# Substitutions in a minibinder against pentatricopeptide repeat-containing protein At4g38010-like

The target was a rosid pentatricopeptide repeat-containing protein, At4g38010-like, possibly a single domain of it.

Target sequence: MFVRDVVSWTIMIAGLGQSNHPKESLELFSKILTLGISPDGIIVTTVLSACASLGTLGFGTRVHEYIDQRGIKWDIHIGTAIVDMYAKCGCIEMALQIFNNMPQRNTFTWNALLCGLALHGIVQEALKFFDVMIISDVKPKEY

Starting binder: DEEEQERIVIVMRNLLRIAFERGPPTEDIEELLRRIEEFAAEHNDDDLFRFVRKARRRLERRRAQ

A model of the two together, with the target as the first chain:
Amino acid sequence: MFVRDVVSWTIMIAGLGQSNHPKESLELFSKILTLGISPDGIIVTTVLSACASLGTLGFGTRVHEYIDQRGIKWDIHIGTAIVDMYAKCGCIEMALQIFNNMPQRNTFTWNALLCGLALHGIVQEALKFFDVMIISDVKPKEY
Amino acid sequence: DEEEQERIVIVMRNLLRIAFERGPPTEDIEELLRRIEEFAAEHNDDDLFRFVRKARRRLERRRAQ
Repeated sequence: MFVRDVVSWTIMIAGLGQSNHPKESLELFSKILTLGISPDGIIVTTVLSACASLGTLGFGTRVHEYIDQRGIKWDIHIGTAIVDMYAKCGCIEMALQIFNNMPQRNTFTWNALLCGLALHGIVQEALKFFDVMIISDVKPKEY
Repeated sequence: DEEEQERIVIVMRNLLRIAFERGPPTEDIEELLRRIEEFAAEHNDDDLFRFVRKARRRLERRRAQ
């Protein structure tokens, strides 16, 4: 019988992610869902990072759908993790769709998109978004 | 503002590293280098200029092979 809370599961999954055990992270996530435990933001971002590392688009897409179906509140960390997963798995259209619909972006968000594009040889799109990043997030001071 | 510039430089360095590792067309790497060089000129970033020059020499050696 399970008696542990979400924090205990978060520590376990984060530990697997830090020790480079992404497959085990996905297996544990599936178990958490089977037990009826609601994952928090740290669990879903860790699992999305594992999907990005493994290139498992199917699993990552299901995690994304789970987040939407359960109404888990998107913050910049969840949004960045979803962009990173799609971009590294080569699903660039979804990565761009998510990226363009995010209300806020930070340097990690830009790095995820740009590096994912470069990893899949789409350098011309990376250059386009590089130019946007320079204008949007780090604007030279105007005097 | 200097913190933002350093974050952007980190992204630039990551992009270039991946590009050299994955081997896209030389023209694409050259275009990325031009944009990084423009950023370095706009911000008087001598370290970034030197980084671009090293990368161009690396690209020329790759072409010779």

Every structure and outcome here was predicted by computation, not measured in the lab.

## 1. R7E

As a result of R7E, predicted affinity rose, and this variant became the incumbent. The arginine, on the binder's first helix, had rested against target T107. Glutamate kept that contact and added a hydrogen bond, suggesting that a shorter side chain able to accept one suited the threonine. Elsewhere, binder E31 gained a hydrogen bond to target Q124.

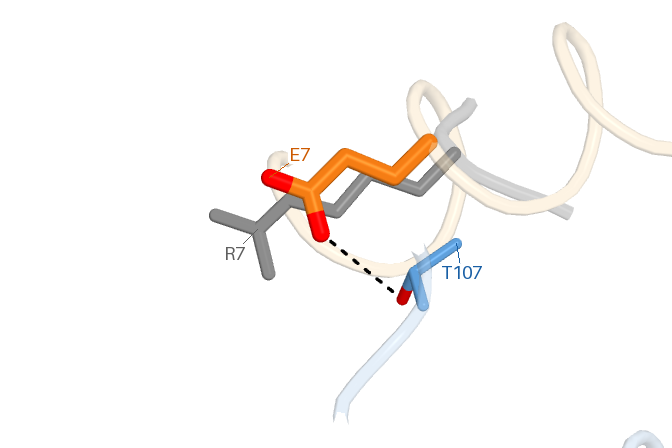
R7E beside T107, with the old side chain in gray, the new one in orange and target residues in blue. In every panel, a dashed line is a polar contact in that particular model; some don't hold up in repeat predictions, and the text doesn't count them.

## 2. I8R/V11D

With I8R/V11D, the incumbent was predicted to remain by far the better binder. On helix 1, I8 had grazed target T107, M133, I134 and D137, while V11 lay against target N111 and M133. The variant could not be placed reliably. Putting charges beside a partly hydrophobic surface may have been costly, but neither substitution could be blamed individually.

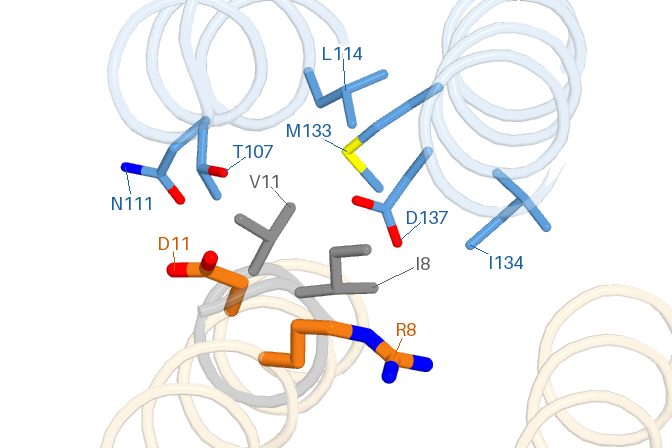
I8R/V11D laid onto the earlier design's pose, near target T107, N111, M133, I134 and D137.

## 3. I8R/L15Y

Given I8R/L15Y, the model expected greatly diminished binding, and the incumbent stayed. L15, also on helix 1, had nestled against target L114 and F130, where a larger, more polar tyrosine might fit poorly. Again no dependable pose emerged, and since I8R was common to both variants, it could have accounted for both losses.

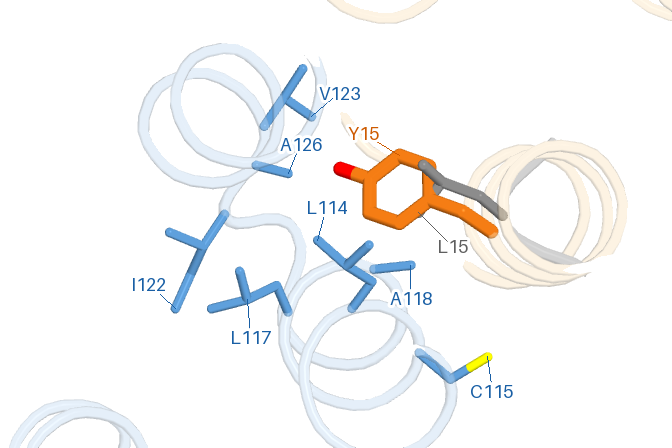
L15Y with target residues including L114, C115, A118 and V123.

## 4. P24S/F39Y

P24S/F39Y made the binder more potent in the prediction, and both substitutions were carried forward. In the loop between helices 1 and 2, serine only brushed target V123, which proline had contacted more fully. On helix 2, tyrosine met target I134 just as phenylalanine had. Binder R22 also picked up target G121. These small shifts did not clearly explain the gain or show which substitution supplied it.

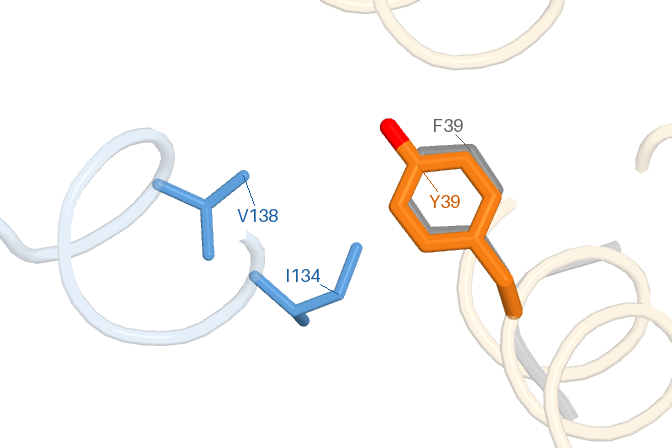
F39Y beside target I134 and V138.

## 5. I8Y

The computed verdict on I8Y was sharply reduced binding, so it was dropped. In the incumbent, I8 leaned on target D137, and tyrosine reached both D137 and M133. The added contact did not explain the loss, though the ring may have been too bulky for the helix to sit well. Here a change at position 8 was damaging by itself.

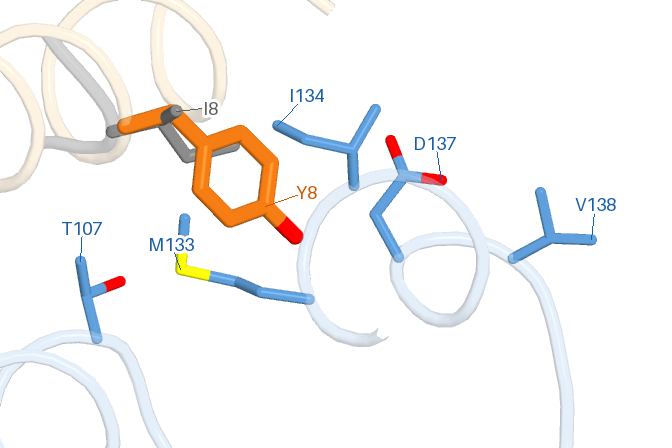
I8Y among target T107, M133, I134, D137 and V138.

## 6. A19M

With A19M, modelled binding rose substantially, giving a new incumbent. The alanine on helix 1 had made no lasting contact with the target, whereas methionine reached target V123. Its long, flexible, nonpolar side chain probably covered hydrophobic surface that alanine had left unused. The gain came even though binder R22 lost touch with target G121.

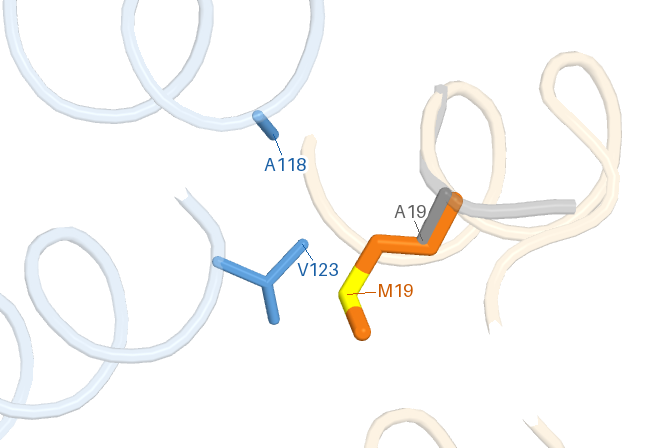
A19M next to target A118 and V123.

## 7. F51Y

Predicted affinity was essentially neither gained nor lost through F51Y, and the incumbent was retained. Position 51 lay on helix 3, where neither ring engaged the target consistently, so the added hydroxyl had no evident partner across the interface.

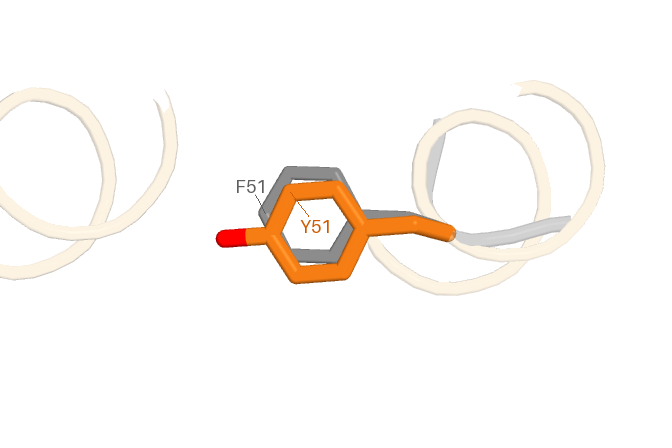
F51Y, with no target residue close enough to be drawn.

## 8. Y39F

With Y39F, the incumbent was roughly matched as a predicted binder and stayed in place. Both rings lay against target I134, so the hydroxyl appeared dispensable. This reversal hinted that P24S had contributed to the earlier gain, although serine was never tested alone and A19M had since been added.

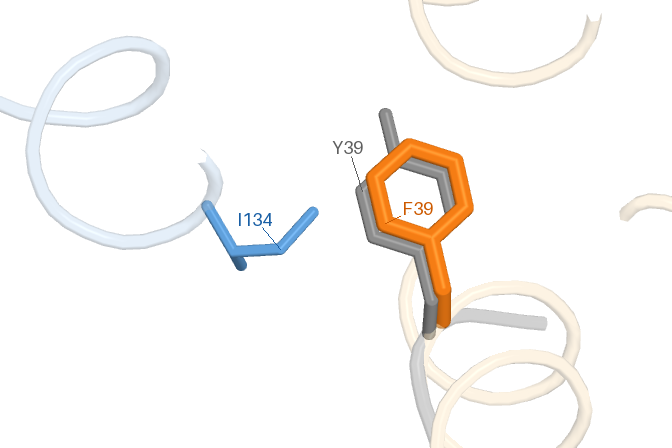
Y39F beside target I134.

## 9. E4Y

Given E4Y, the model expected largely unaltered binding, and the substitution was not kept. Near the start of helix 1, glutamate had only skimmed target D137. Tyrosine lay against that aspartate and hydrogen-bonded to it, and binder R22 regained target G121. The extra contacts brought no clear benefit, perhaps because a bond at the rim must compete with water.

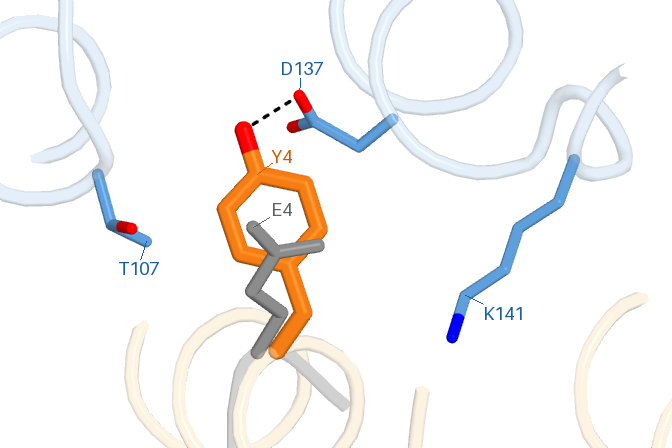
E4Y near target T107, D137 and K141.

## 10. E7Q

E7Q left the binder about equally potent in the model, and E7 stayed. Glutamine still touched target T107 but lost the hydrogen bond, while binder L15 gained contact with target F130. Neither that bond nor the negative charge therefore seemed essential. The benefit of R7E may have come more from removing arginine's length or positive charge.

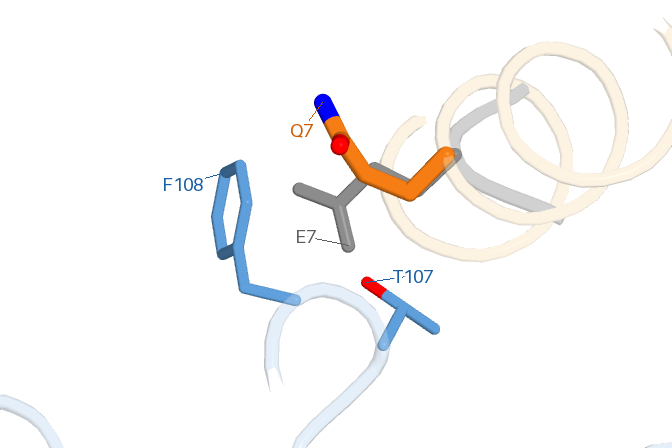
E7Q beside target T107 and F108.

## 11. D28N

The predicted verdict on D28N was little change in binding, so D28 remained. On helix 2, aspartate and asparagine both contacted target V123 and hydrogen-bonded to target Q124. A glutamine can pair with either a carboxylate or an amide, which probably made the charge unimportant.

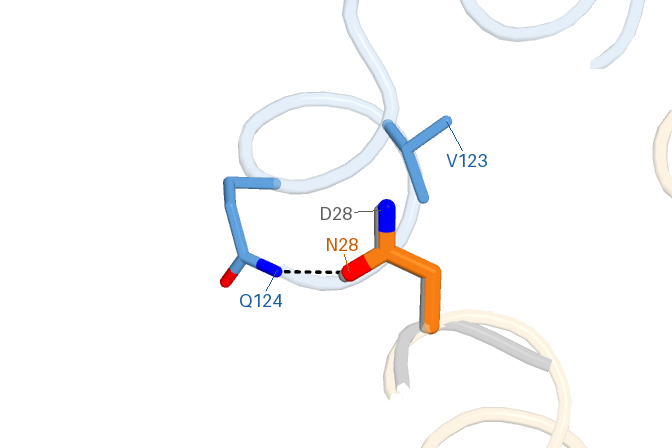
D28N with target V123 and Q124.

## 12. D1N/Y39M

With D1N/Y39M, modelled binding dropped, and the incumbent stood. The binder's N-terminal residue had no persistent target contact in either form. At position 39, methionine only glanced off target I134, where tyrosine had sat firmly. Losing the broad aromatic face was the likelier cause, though the paired substitutions left this unproven.

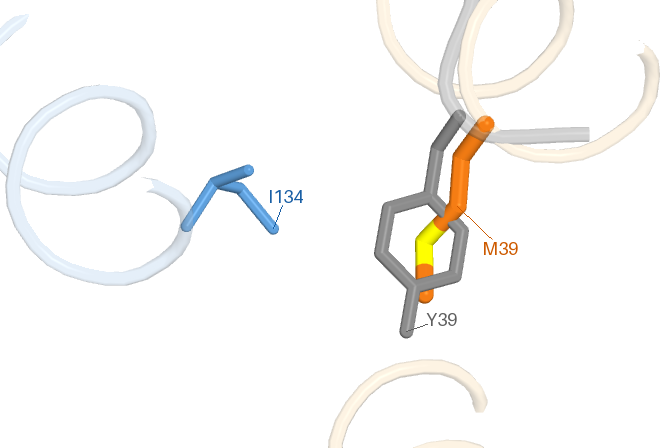
Y39M beside target I134.

## 13. E31Q

E31Q made no appreciable difference to predicted affinity and was not adopted. On helix 2, glutamate had rested on target L127. Glutamine did the same and added a hydrogen bond to target Q124, which apparently counted for little.

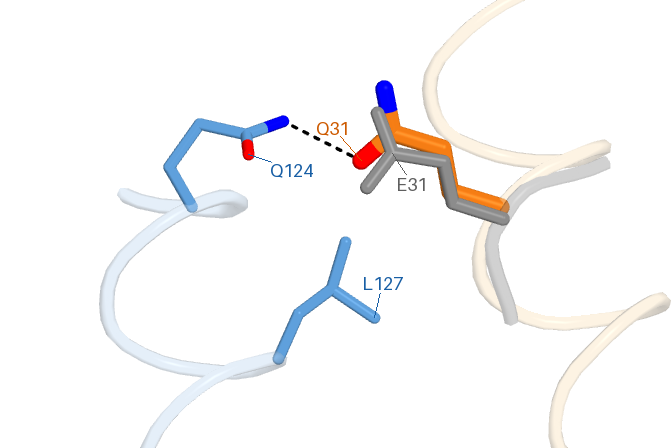
E31Q near target Q124 and L127.

## 14. E4L/R13K

With E4L/R13K, the incumbent was outperformed in the prediction, and this variant replaced it. Leucine traded glutamate's faint contact with target D137 for light contacts with T107, V138, K139 and P140. Position 13, on the same helix, had no stable target contact as arginine or lysine. Meanwhile, binder E7 newly engaged target P140 and K141, hydrogen-bonding to the K141 backbone.

Leucine may have helped this target loop settle against helix 1. Simply removing an acid near D137 seemed insufficient, since E4Y had done that too, and a contribution from R13K could not be excluded.

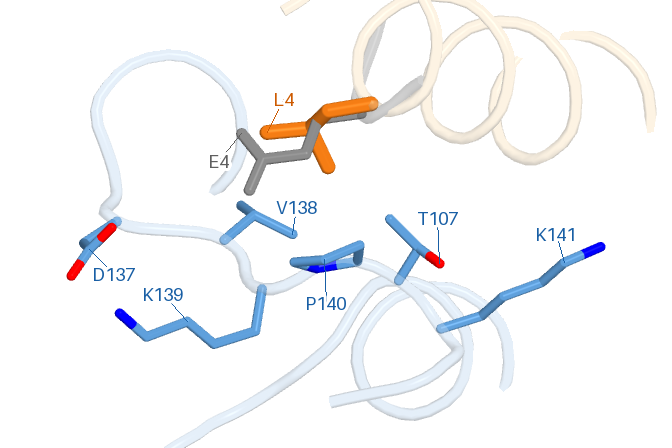
E4L near target T107 and the stretch from D137 to K141.

## 15. E31K

Given E31K, expected binding was about the same, and the incumbent kept E31. Lysine lay against target L127 as glutamate had. With acid, amide and amine all tolerated, this contact probably relied on the side chain's aliphatic stem.

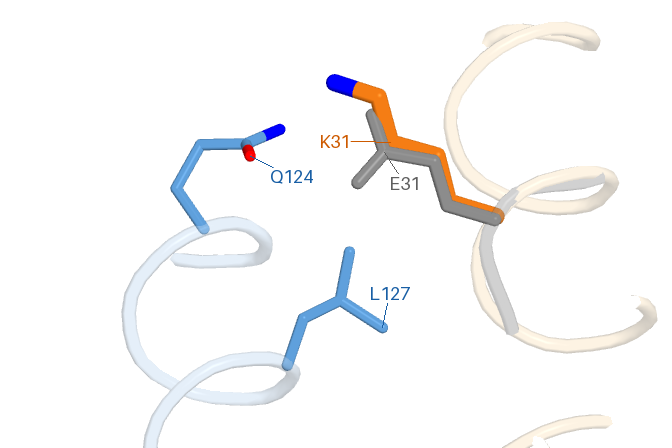
E31K near target Q124 and L127.

## 16. I8Q/R22H

I8Q/R22H rendered the binder less potent in the model and was discarded. Glutamine replaced isoleucine's light contacts with a closer approach to target M133, including a backbone hydrogen bond. At position 22 on helix 1, histidine still touched target L119 but lost arginine's hydrogen bonds to the backbone of A118 and L119, probably for lack of reach. Binder L4 gained target D137, while E7 lost P140 and K141. Either substitution could have caused the decline.

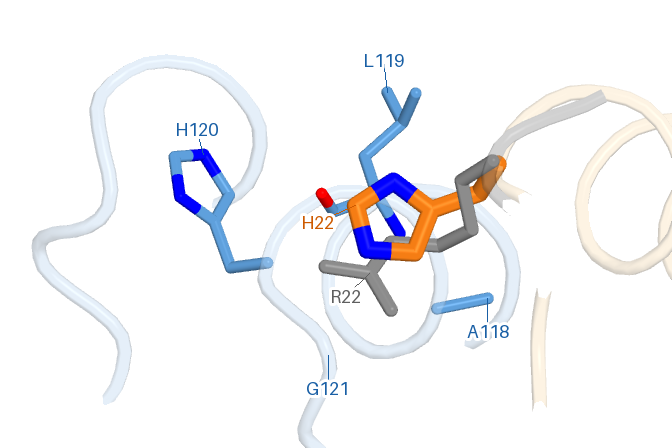
R22H beside target A118, L119, H120 and G121.

## What this target wants from a binder

The best design was variant 14, carrying E4L/R7E/R13K/A19M/P24S/F39Y. It had a confidently modelled interface and was predicted to bind far better than the starting design.

Final binder: DEELQEEIVIVMKNLLRIMFERGSPTEDIEELLRRIEEYAAEHNDDDLFRFVRKARRRLERRRAQ

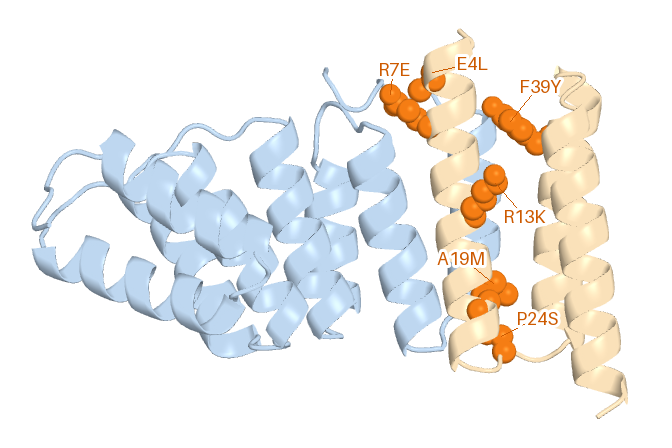
The final complex, with the target pale blue, the binder pale orange and side chains that differ from the start as orange spheres.

The predictions favored a largely hydrophobic face built from helices 1 and 2. Binder V11, M12, L15, I18 and L32 covered target M133, F130, L114, C115, A118, L119 and L127. The clearest single gain came from methionine at position 19 reaching target V123. An aromatic ring, tyrosine or phenylalanine, appeared to suit position 39 against target I134.

Polar contacts completed the modelled interface. Binder E7 bonded to target T107 and the K141 backbone, R22 to the A118 and L119 backbone, and D28 to Q124. Binder N14 bonded to target N111 and R35 formed a salt bridge with target D131, though neither was varied. Position 7 favored glutamate or glutamine over arginine, while positions 28 and 31 tolerated changes in charge. L4, K13 and S24 were supported only as members of pairs.

Above all, the predictions favored keeping I8, since every variant that replaced it fared worse despite its modest contacts. They also argued for caution with a charge at position 11, tyrosine at 15, histidine at 22 and methionine at 39, although each was tested only alongside another substitution.